How does a small helical protein hold on to a surface where long, charged side chains sit right beside oily ones? This site on a CENP-V/GFA domain-containing protein from Alphaproteobacteria mixes arginines, lysines and a glutamate with exposed tryptophan, leucine and phenylalanine, mostly on loops. A binder has to cover the nonpolar patches without leaving nearby charges cut off from both water and partners.

Target sequence: MVHLTGNCMCGAVAWTYSGALTRNLVCHCADCQRATSSPVTAFLGMKPEHLNWTGEIVHYESTPGTFRGFCSSCGTRLYFRSRKWPLEIHVHAATMTDPGEYQPDAQVFMRSRVKWLDRLQSLPAHQGFQQAPSNSADTP

Starting binder, 65 residues: SRPETLEEIAAEYLASLEEMRELNEEEGVSEEDAADDEEFLYQSFRFLLRDEGYDEAEFEALLNS

Predicted starting complex, target first:
């Protein structure tokens, strides 16, 4: 049993959840990639009856009975829900008050996984904004 | 409202599966996507059974009867 809260980027939409999480899935499917403009999406799986919202959400019906919600003011993606799976709603984990507390259970739709994700840990990494590389040609 | 008995949960699963198949047919989803949708539904019900303390093997036996 957990008690979690979250909000959109501008704060106009907030949510609270009190109950068991159903499943925390990291999704690679093409629809999630398109909907978020991002290669992968982390979700909290929740029982709809224990999730409460405040603020104005735009509910986009992508196919009959399937919805993706986002903040009407700032566009933050908030949830995925479908009548195909009536027991669950999936809330974007990055909207948690503390996203570092997210614990994924599994990855799904690996057949659609963007392959350059394999190379993330081998890329140059900066603690802040990218710094200009130093080299011997620029050393006085 | 929440189902109370294992038989009621099984009936809810079968009703949900029927609605999903109707939606998928209307939408024209591929066979692969339809299979994924159905698996996702089944796993959703497995969570309900585990959370409520029901016997998953007994549930599966009811579905196969």
């Amino acid at each position: 049993m957990v008690h979690l809260t979250g909000n959109c980027m501008c704060g106009a939409v907030a949510w609270t959840y009190s109950g068991a999480l159903t499943r925390n899935l990291v999704c690679h499917c093409a629809d999630c990639q398109r909907a978020t403009s991002s290669p992968v999406t982390a979700f909290l799986g929740m029982k709809p009856e224990h999730l409460n919202w405040t603020g104005e959400i735009v509910h986009y019906e992508s196919t009959p009975g399937t919805f993706r919600g986002f903040c009407s003011s700032c566009g933050t993606r908030l949830y995925f829900r479908s009548r195909k799976w009536p027991l669950e709603i999936h809330v974007h984990a990055a909207t948690m008050t503390d996203p570092g507390e997210y614990q994924p259970d599994a990855q799904v739709f690996m057949r659609s996984r963007v392959k350059w994700l394999d190379r993330l840990q081998s890329l140059p990494a900066h603690q802040g904004f990218q710094q200009a590389p130093s080299n011997s040609a620029d050393t006085p | 409202s929440r189902p109370e008995t294992l038989e009621e949960i099984a009936a809810e699963y079968l009703a949900s599966l029927e609605e999903m198949r109707e939606l998928n047919e209307e939408e024209g989803v591929s066979e692969e996507d339809a299979a994924d949708d159905e698996e996702f539904l089944y796993q959703s019900f497995r969570f309900l059974l585990r959370d409520e303390g029901y016997d998953e093997a007994e549930f599966e036996a009811l579905l196969n009867s």

None of these binders has been made or tested, so all structures and outcomes are computed predictions.

The binder meets the site with two helices. The first runs past the target's Arg83 and Lys84, while the second stretches from Arg111 across Trp85 and Leu87 to Lys47. Each round alters the working design, meaning the best one so far.

## Round 1: position 20

The predicted effect of methionine 20 to phenylalanine on binding, judged against the starting design, is a large reduction. Met20, in the first helix, lies against the target's Lys84 and Trp85. The variant cannot be placed reliably on the target, so its contacts are unknown. A rigid ring may not fit where a flexible chain does.

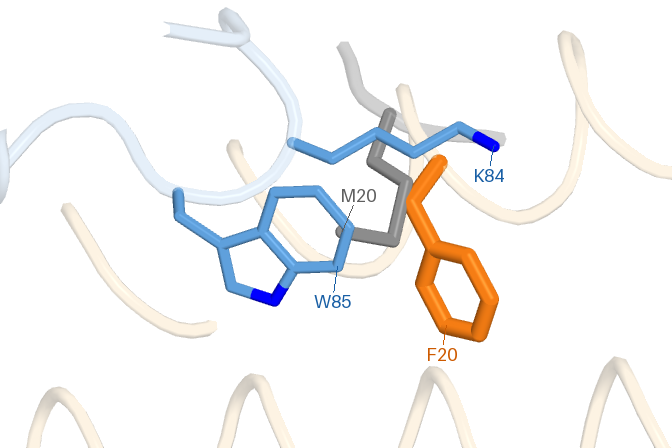
Methionine 20 to phenylalanine near Lys84 and Trp85, with the old side chain gray, the new one orange and target residues blue. In every panel, a dashed line is a polar contact in that particular model; a bond that most other predictions lack is treated as absent in the text.

## Round 2: positions 2 and 51

When arginine 2 to lysine and aspartate 51 to asparagine are applied, binding is expected to weaken. Position 2, in a loop, has no lasting target contact either way. Asp51 forms a salt bridge with the target's Lys47, whereas neutral Asn51 only grazes Leu21. The binder's Glu52 takes over the bridge, apparently without making up the loss, though the two substitutions cannot be separated.

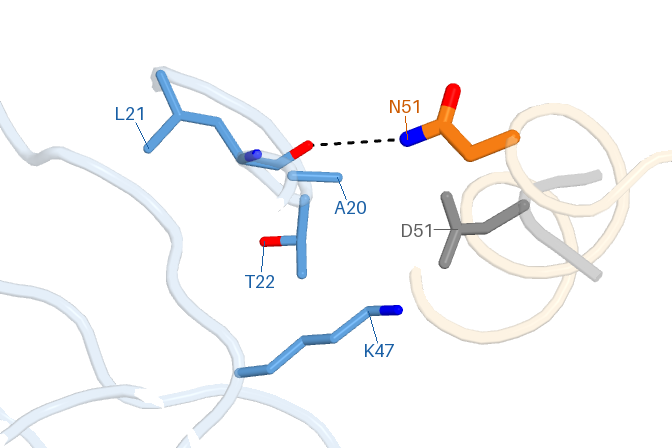
Aspartate 51 to asparagine, with the target's Leu21 and Lys47.

## Round 3: position 44

With serine 44 to threonine, modelled binding deteriorates sharply. Ser44, in the second helix, hydrogen-bonds to the target's Glu88. Threonine keeps that bond and also reaches Arg23, so the contacts do not explain the drop. Its branched side chain may be awkward in this stretch of helix.

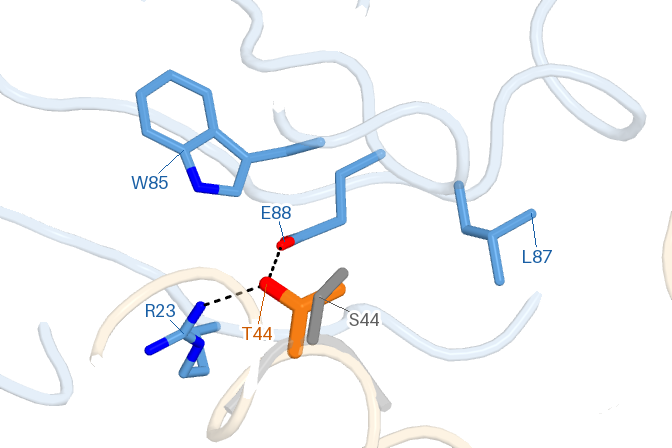
Serine 44 to threonine, with the target's Arg23 and Glu88.

## Round 4: positions 27 and 44

The computed effect of glutamate 27 to leucine with serine 44 to arginine is a large loss of binding. No dependable model of the complex emerges. Leucine cannot reproduce Glu27's salt bridge to the target's Lys84, and arginine puts a long, positive chain near the target's Arg23. Either could contribute.

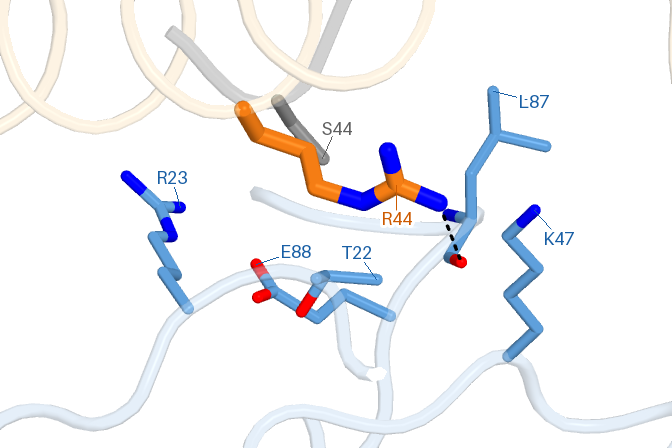
Serine 44 to arginine, with the target's Arg23 and Glu88.

## Round 5: positions 44 and 47

Apply serine 44 to proline and phenylalanine 47 to isoleucine, and predicted binding weakens greatly. Proline touches the target's Arg23, Leu87 and Glu88, but offers no hydrogen bond to Glu88 and tends to disrupt helices. Ile47 retains Thr22 while losing the ring's contact with the target's Leu21 and Lys47. The binder's Phe40 also leaves Arg23 and Leu25, suggesting that the helix shifts.

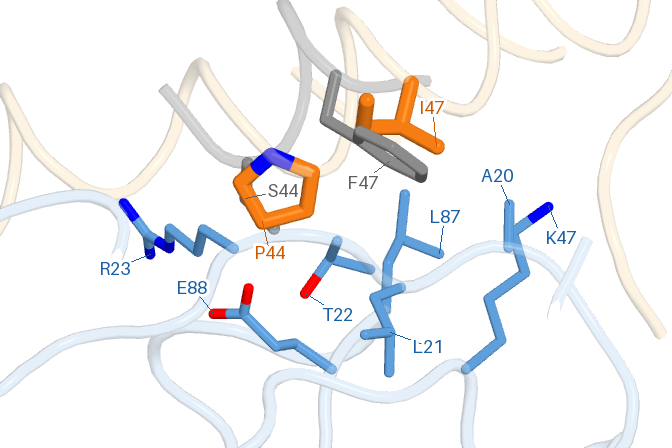
Serine 44 to proline and phenylalanine 47 to isoleucine, with the target's Thr22, Leu87 and Glu88.

## Round 6: positions 14 and 40

With leucine 14 to arginine and phenylalanine 40 to methionine, predicted binding improves, and both substitutions enter the working design. Neither residue at position 14 holds a contact with the target. Phe40 sits among the target's Arg23, Leu25, Trp85 and His90, whereas Met40 lies against Trp85 and Phe109. A flexible chain may suit those aromatic rings, although the credit cannot go to methionine alone. The gain comes even though Ser44 loses its hydrogen bond to Glu88.

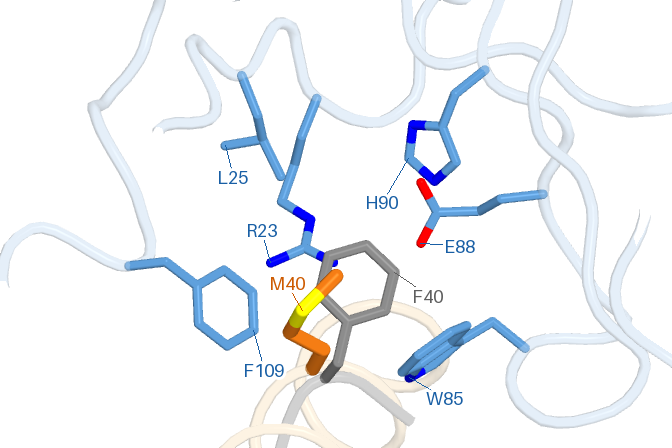
Phenylalanine 40 to methionine, with the target's Arg23, Trp85 and Phe109.

## Round 7: positions 41 and 47

Judged against the new working design, leucine 41 to methionine with phenylalanine 47 to leucine brings a large predicted reduction in binding. Leu41 rests on the target's Trp85, but Met41 only brushes it and Lys84. Leu47 keeps Thr22 and gives up Leu21, and the binder's Asp36 leaves Phe109. Thinner nonpolar coverage is a plausible cause.

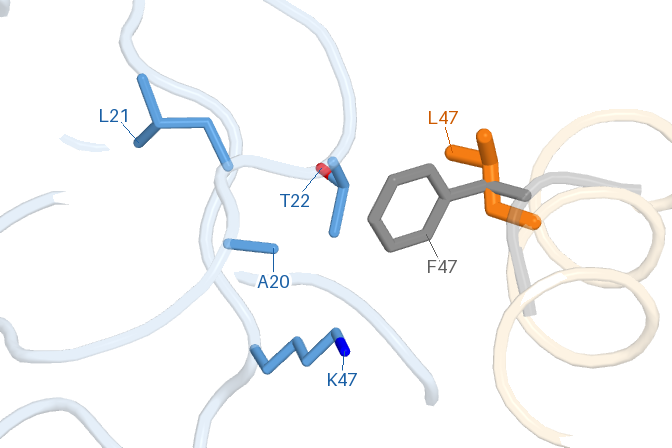
Phenylalanine 47 to leucine, with the target's Leu21 and Thr22.

## Round 8: position 37

When aspartate 37 to histidine is applied, binding is expected to strengthen, and the substitution is kept. Both residues touch the target's Trp85 and share a backbone hydrogen bond with it, but histidine gives up the salt bridge to Lys84. The contacts alone do not explain the gain. Perhaps a largely neutral ring is a better neighbor for tryptophan, while the binder's Glu27 still balances Lys84.

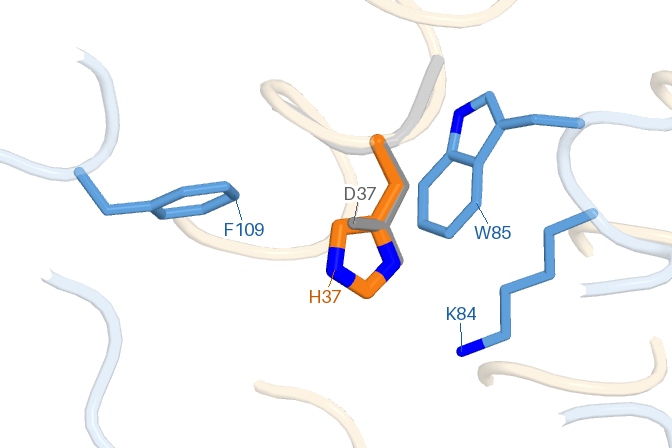
Aspartate 37 to histidine, with the target's Lys84 and Trp85.

## Round 9: position 27

With glutamate 27 to methionine, modelled binding deteriorates. In the working design, Glu27 hydrogen-bonds to the target's Thr63 and pairs with Lys84. Methionine touches Thr63 and Pro64 but makes neither polar interaction, which seems a poor exchange.

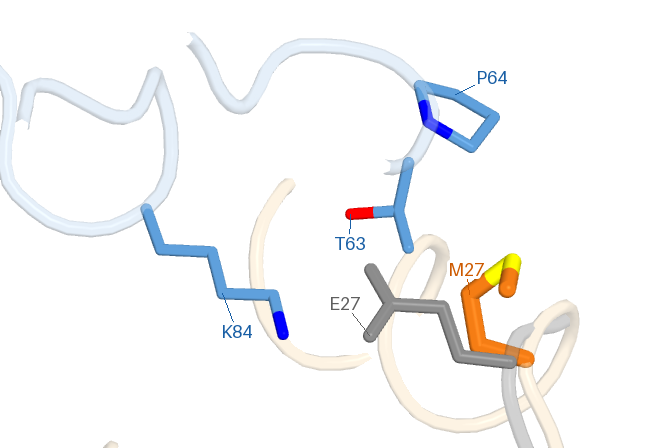
Glutamate 27 to methionine, with the target's Thr63, Pro64 and Lys84.

## Round 10: positions 26 and 47

The predicted effect of glutamate 26 to glutamine with phenylalanine 47 to arginine is roughly neutral, so the working design stays. Position 26 loses only a glancing contact with the target's Pro64. Like the ring before it, Arg47 touches Thr22, and it adds a hydrogen bond to that residue's backbone and a salt bridge to Glu88. It also comes close to the target's Arg23, where repulsion may cancel the benefit.

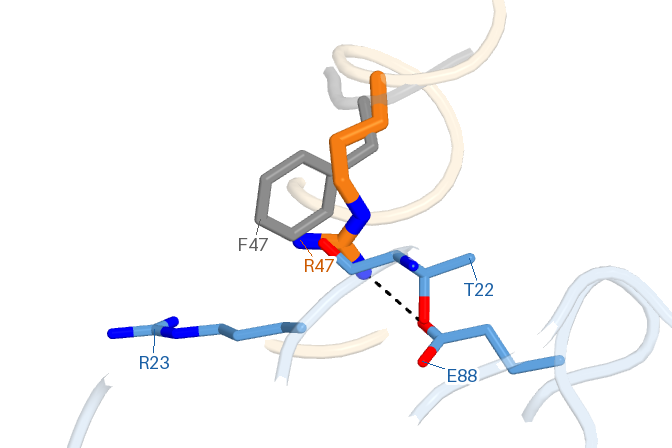
Phenylalanine 47 to arginine, with the target's Thr22, Arg23 and Glu88.

## Round 11: position 32

When glutamate 32 to aspartate is applied, computed binding stays about the same, and the substitution is not adopted. Glu32 lies along the target's Arg111 and forms a salt bridge with it, while the shorter aspartate manages a backbone hydrogen bond. The binder's Asp33 and Asp36 also pair with Arg111, which probably cushions the change.

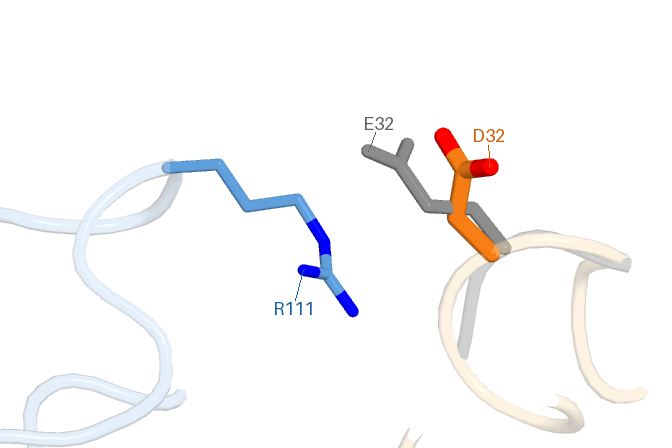
Glutamate 32 to aspartate, with the target's Arg111.

## Round 12: positions 44 and 45

With serine 44 to tryptophan and phenylalanine 45 to isoleucine, predicted binding declines. Trp44 stays against the target's Glu88 and reaches Leu87, but Ile45 loses phenylalanine's hold on that leucine. Farther away, hydrogen bonds from Glu27 to Thr63 and from His37 to Trp85 disappear. The binder appears to settle differently, and either substitution could be responsible.

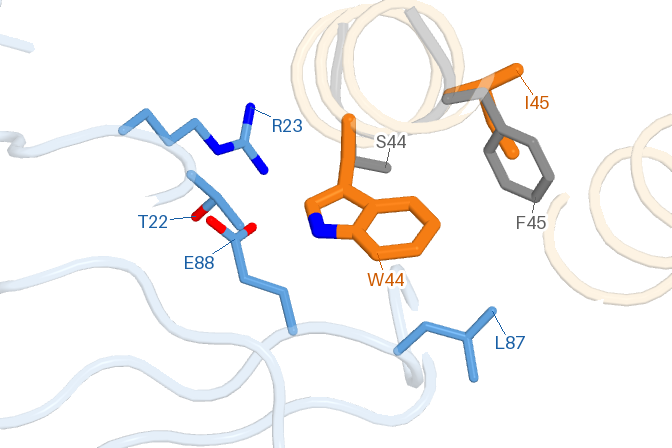
Serine 44 to tryptophan and phenylalanine 45 to isoleucine, with the target's Leu87 and Glu88.

## Round 13: position 27

The modelled effect of glutamate 27 to leucine, this time alone, is a reduction in binding. Leucine still touches the target's Thr63, but both the hydrogen bond to it and the salt bridge to Lys84 are gone. As with methionine, nonpolar contact seems unable to replace the carboxylate.

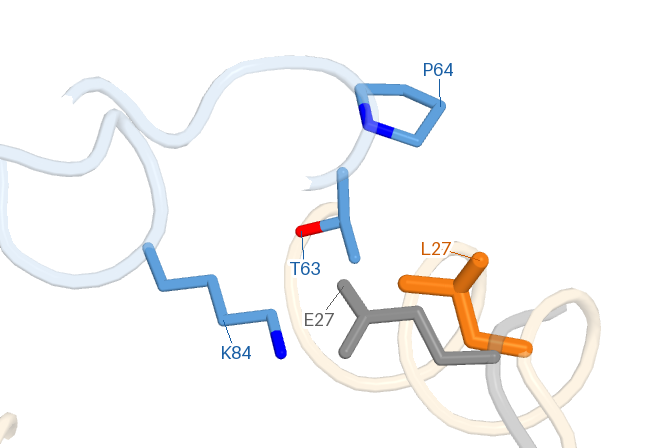
Glutamate 27 to leucine, with the target's Thr63 and Lys84.

## Round 14: position 45

When phenylalanine 45 to tyrosine is applied, binding is predicted to strengthen, and Tyr45 joins the working design. Both rings rest against the target's Leu87, and no new hydrogen bond appears, so the contacts leave the gain unexplained. The hydroxyl may simply make the ring's edge more comfortable in water.

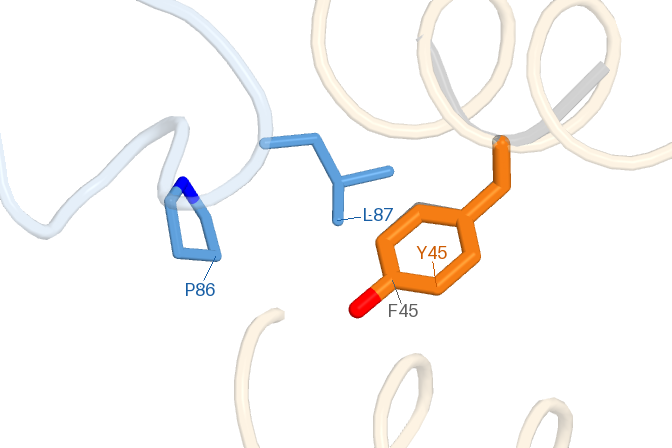
Phenylalanine 45 to tyrosine, with the target's Pro86 and Leu87.

## Round 15: position 36

With aspartate 36 to leucine, computed binding deteriorates. Asp36 touches the target's Phe109 while forming a salt bridge with Arg111. Leucine keeps only the Phe109 contact, and the binder's Met40 loses touch with that ring. The missing charge and the disturbed methionine probably outweigh new contacts elsewhere.

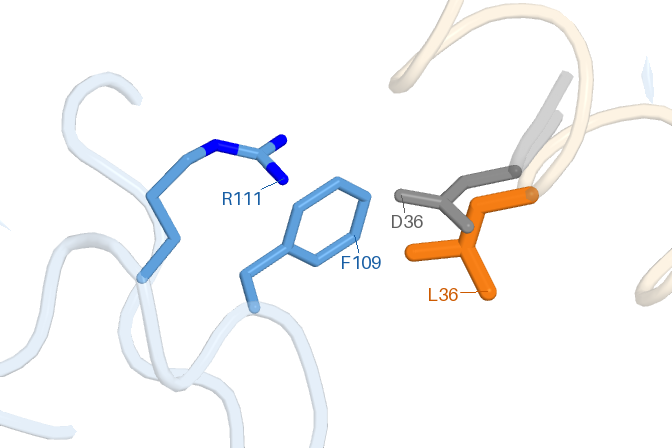
Aspartate 36 to leucine, with the target's Phe109 and Arg111.

## Round 16: positions 20 and 27

The predicted effect of methionine 20 to glutamine with glutamate 27 to tryptophan is a large reduction in binding. Gln20 hydrogen-bonds to the backbone of the target's Lys84 but no longer covers Trp85. Trp27 lies against Thr63 and Pro64 without glutamate's polar links. The pair gives up a nonpolar contact and a charge pairing together, which may account for the size of the drop.

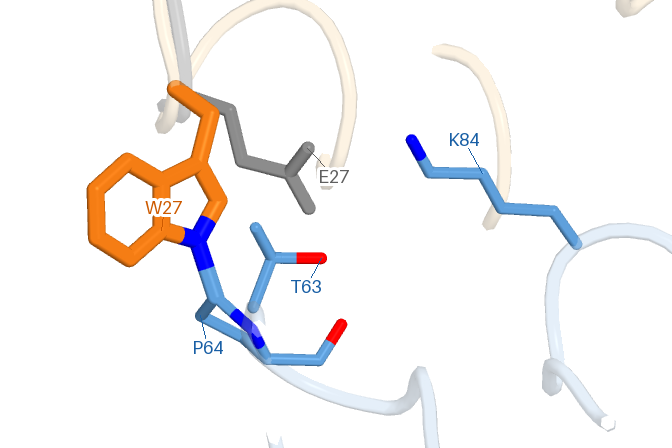
Glutamate 27 to tryptophan, with the target's Thr63, Pro64 and Lys84.

## Round 17: positions 36 and 37

When aspartate 36 to arginine and histidine 37 to valine are applied, binding is expected to weaken greatly. The variant has no trustworthy placement, so any explanation is tentative. Arginine would put a positive charge where aspartate pairs with the target's Arg111, and valine would swap the ring beside Trp85 for a branched side chain less suited to a helix.

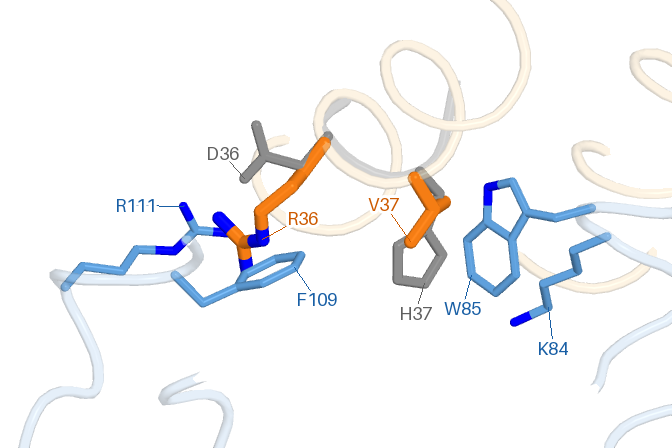
Aspartate 36 to arginine and histidine 37 to valine, laid onto the earlier design's pose, with the target's Trp85, Phe109 and Arg111.

## What this target wants

The best design comes from round 14 and carries leucine 14 to arginine, aspartate 37 to histidine, phenylalanine 40 to methionine and phenylalanine 45 to tyrosine. Its interface is modelled with confidence, and its predicted binding is far better than that of the starting design.

Final binder: SRPETLEEIAAEYRASLEEMRELNEEEGVSEEDAADHEEMLYQSYRFLLRDEGYDEAEFEALLNS

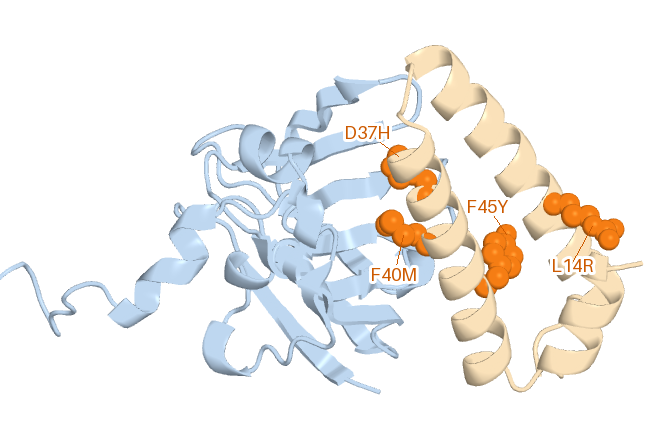
The final complex, with the target pale blue, the binder pale orange and side chains that differ from the start as orange spheres.

The predictions favor a largely nonpolar center. The binder's Met20, His37, Met40 and Leu41 gather around the target's Trp85, while Tyr45 and Leu48 cover Leu87. Histidine at 37 and tyrosine at 45 each improve predicted binding on their own, whereas methionine at 40 is supported only together with Arg14.

Around that center, the models favor acids facing the target's positive charges: Glu19 at Arg83, Glu27 at Lys84, Glu32, Asp33 and Asp36 at Arg111, and Asp51 and Glu52 at Lys47. The evidence is clearest for Glu27 and Asp36. Position 32 tolerates a shorter acid, and position 47 appears to accept arginine as well as phenylalanine.

The predictions argue against nonpolar replacements at 27 or 36, a phenylalanine at 20, and departures from the small serine at 44, although only threonine was tried there alone.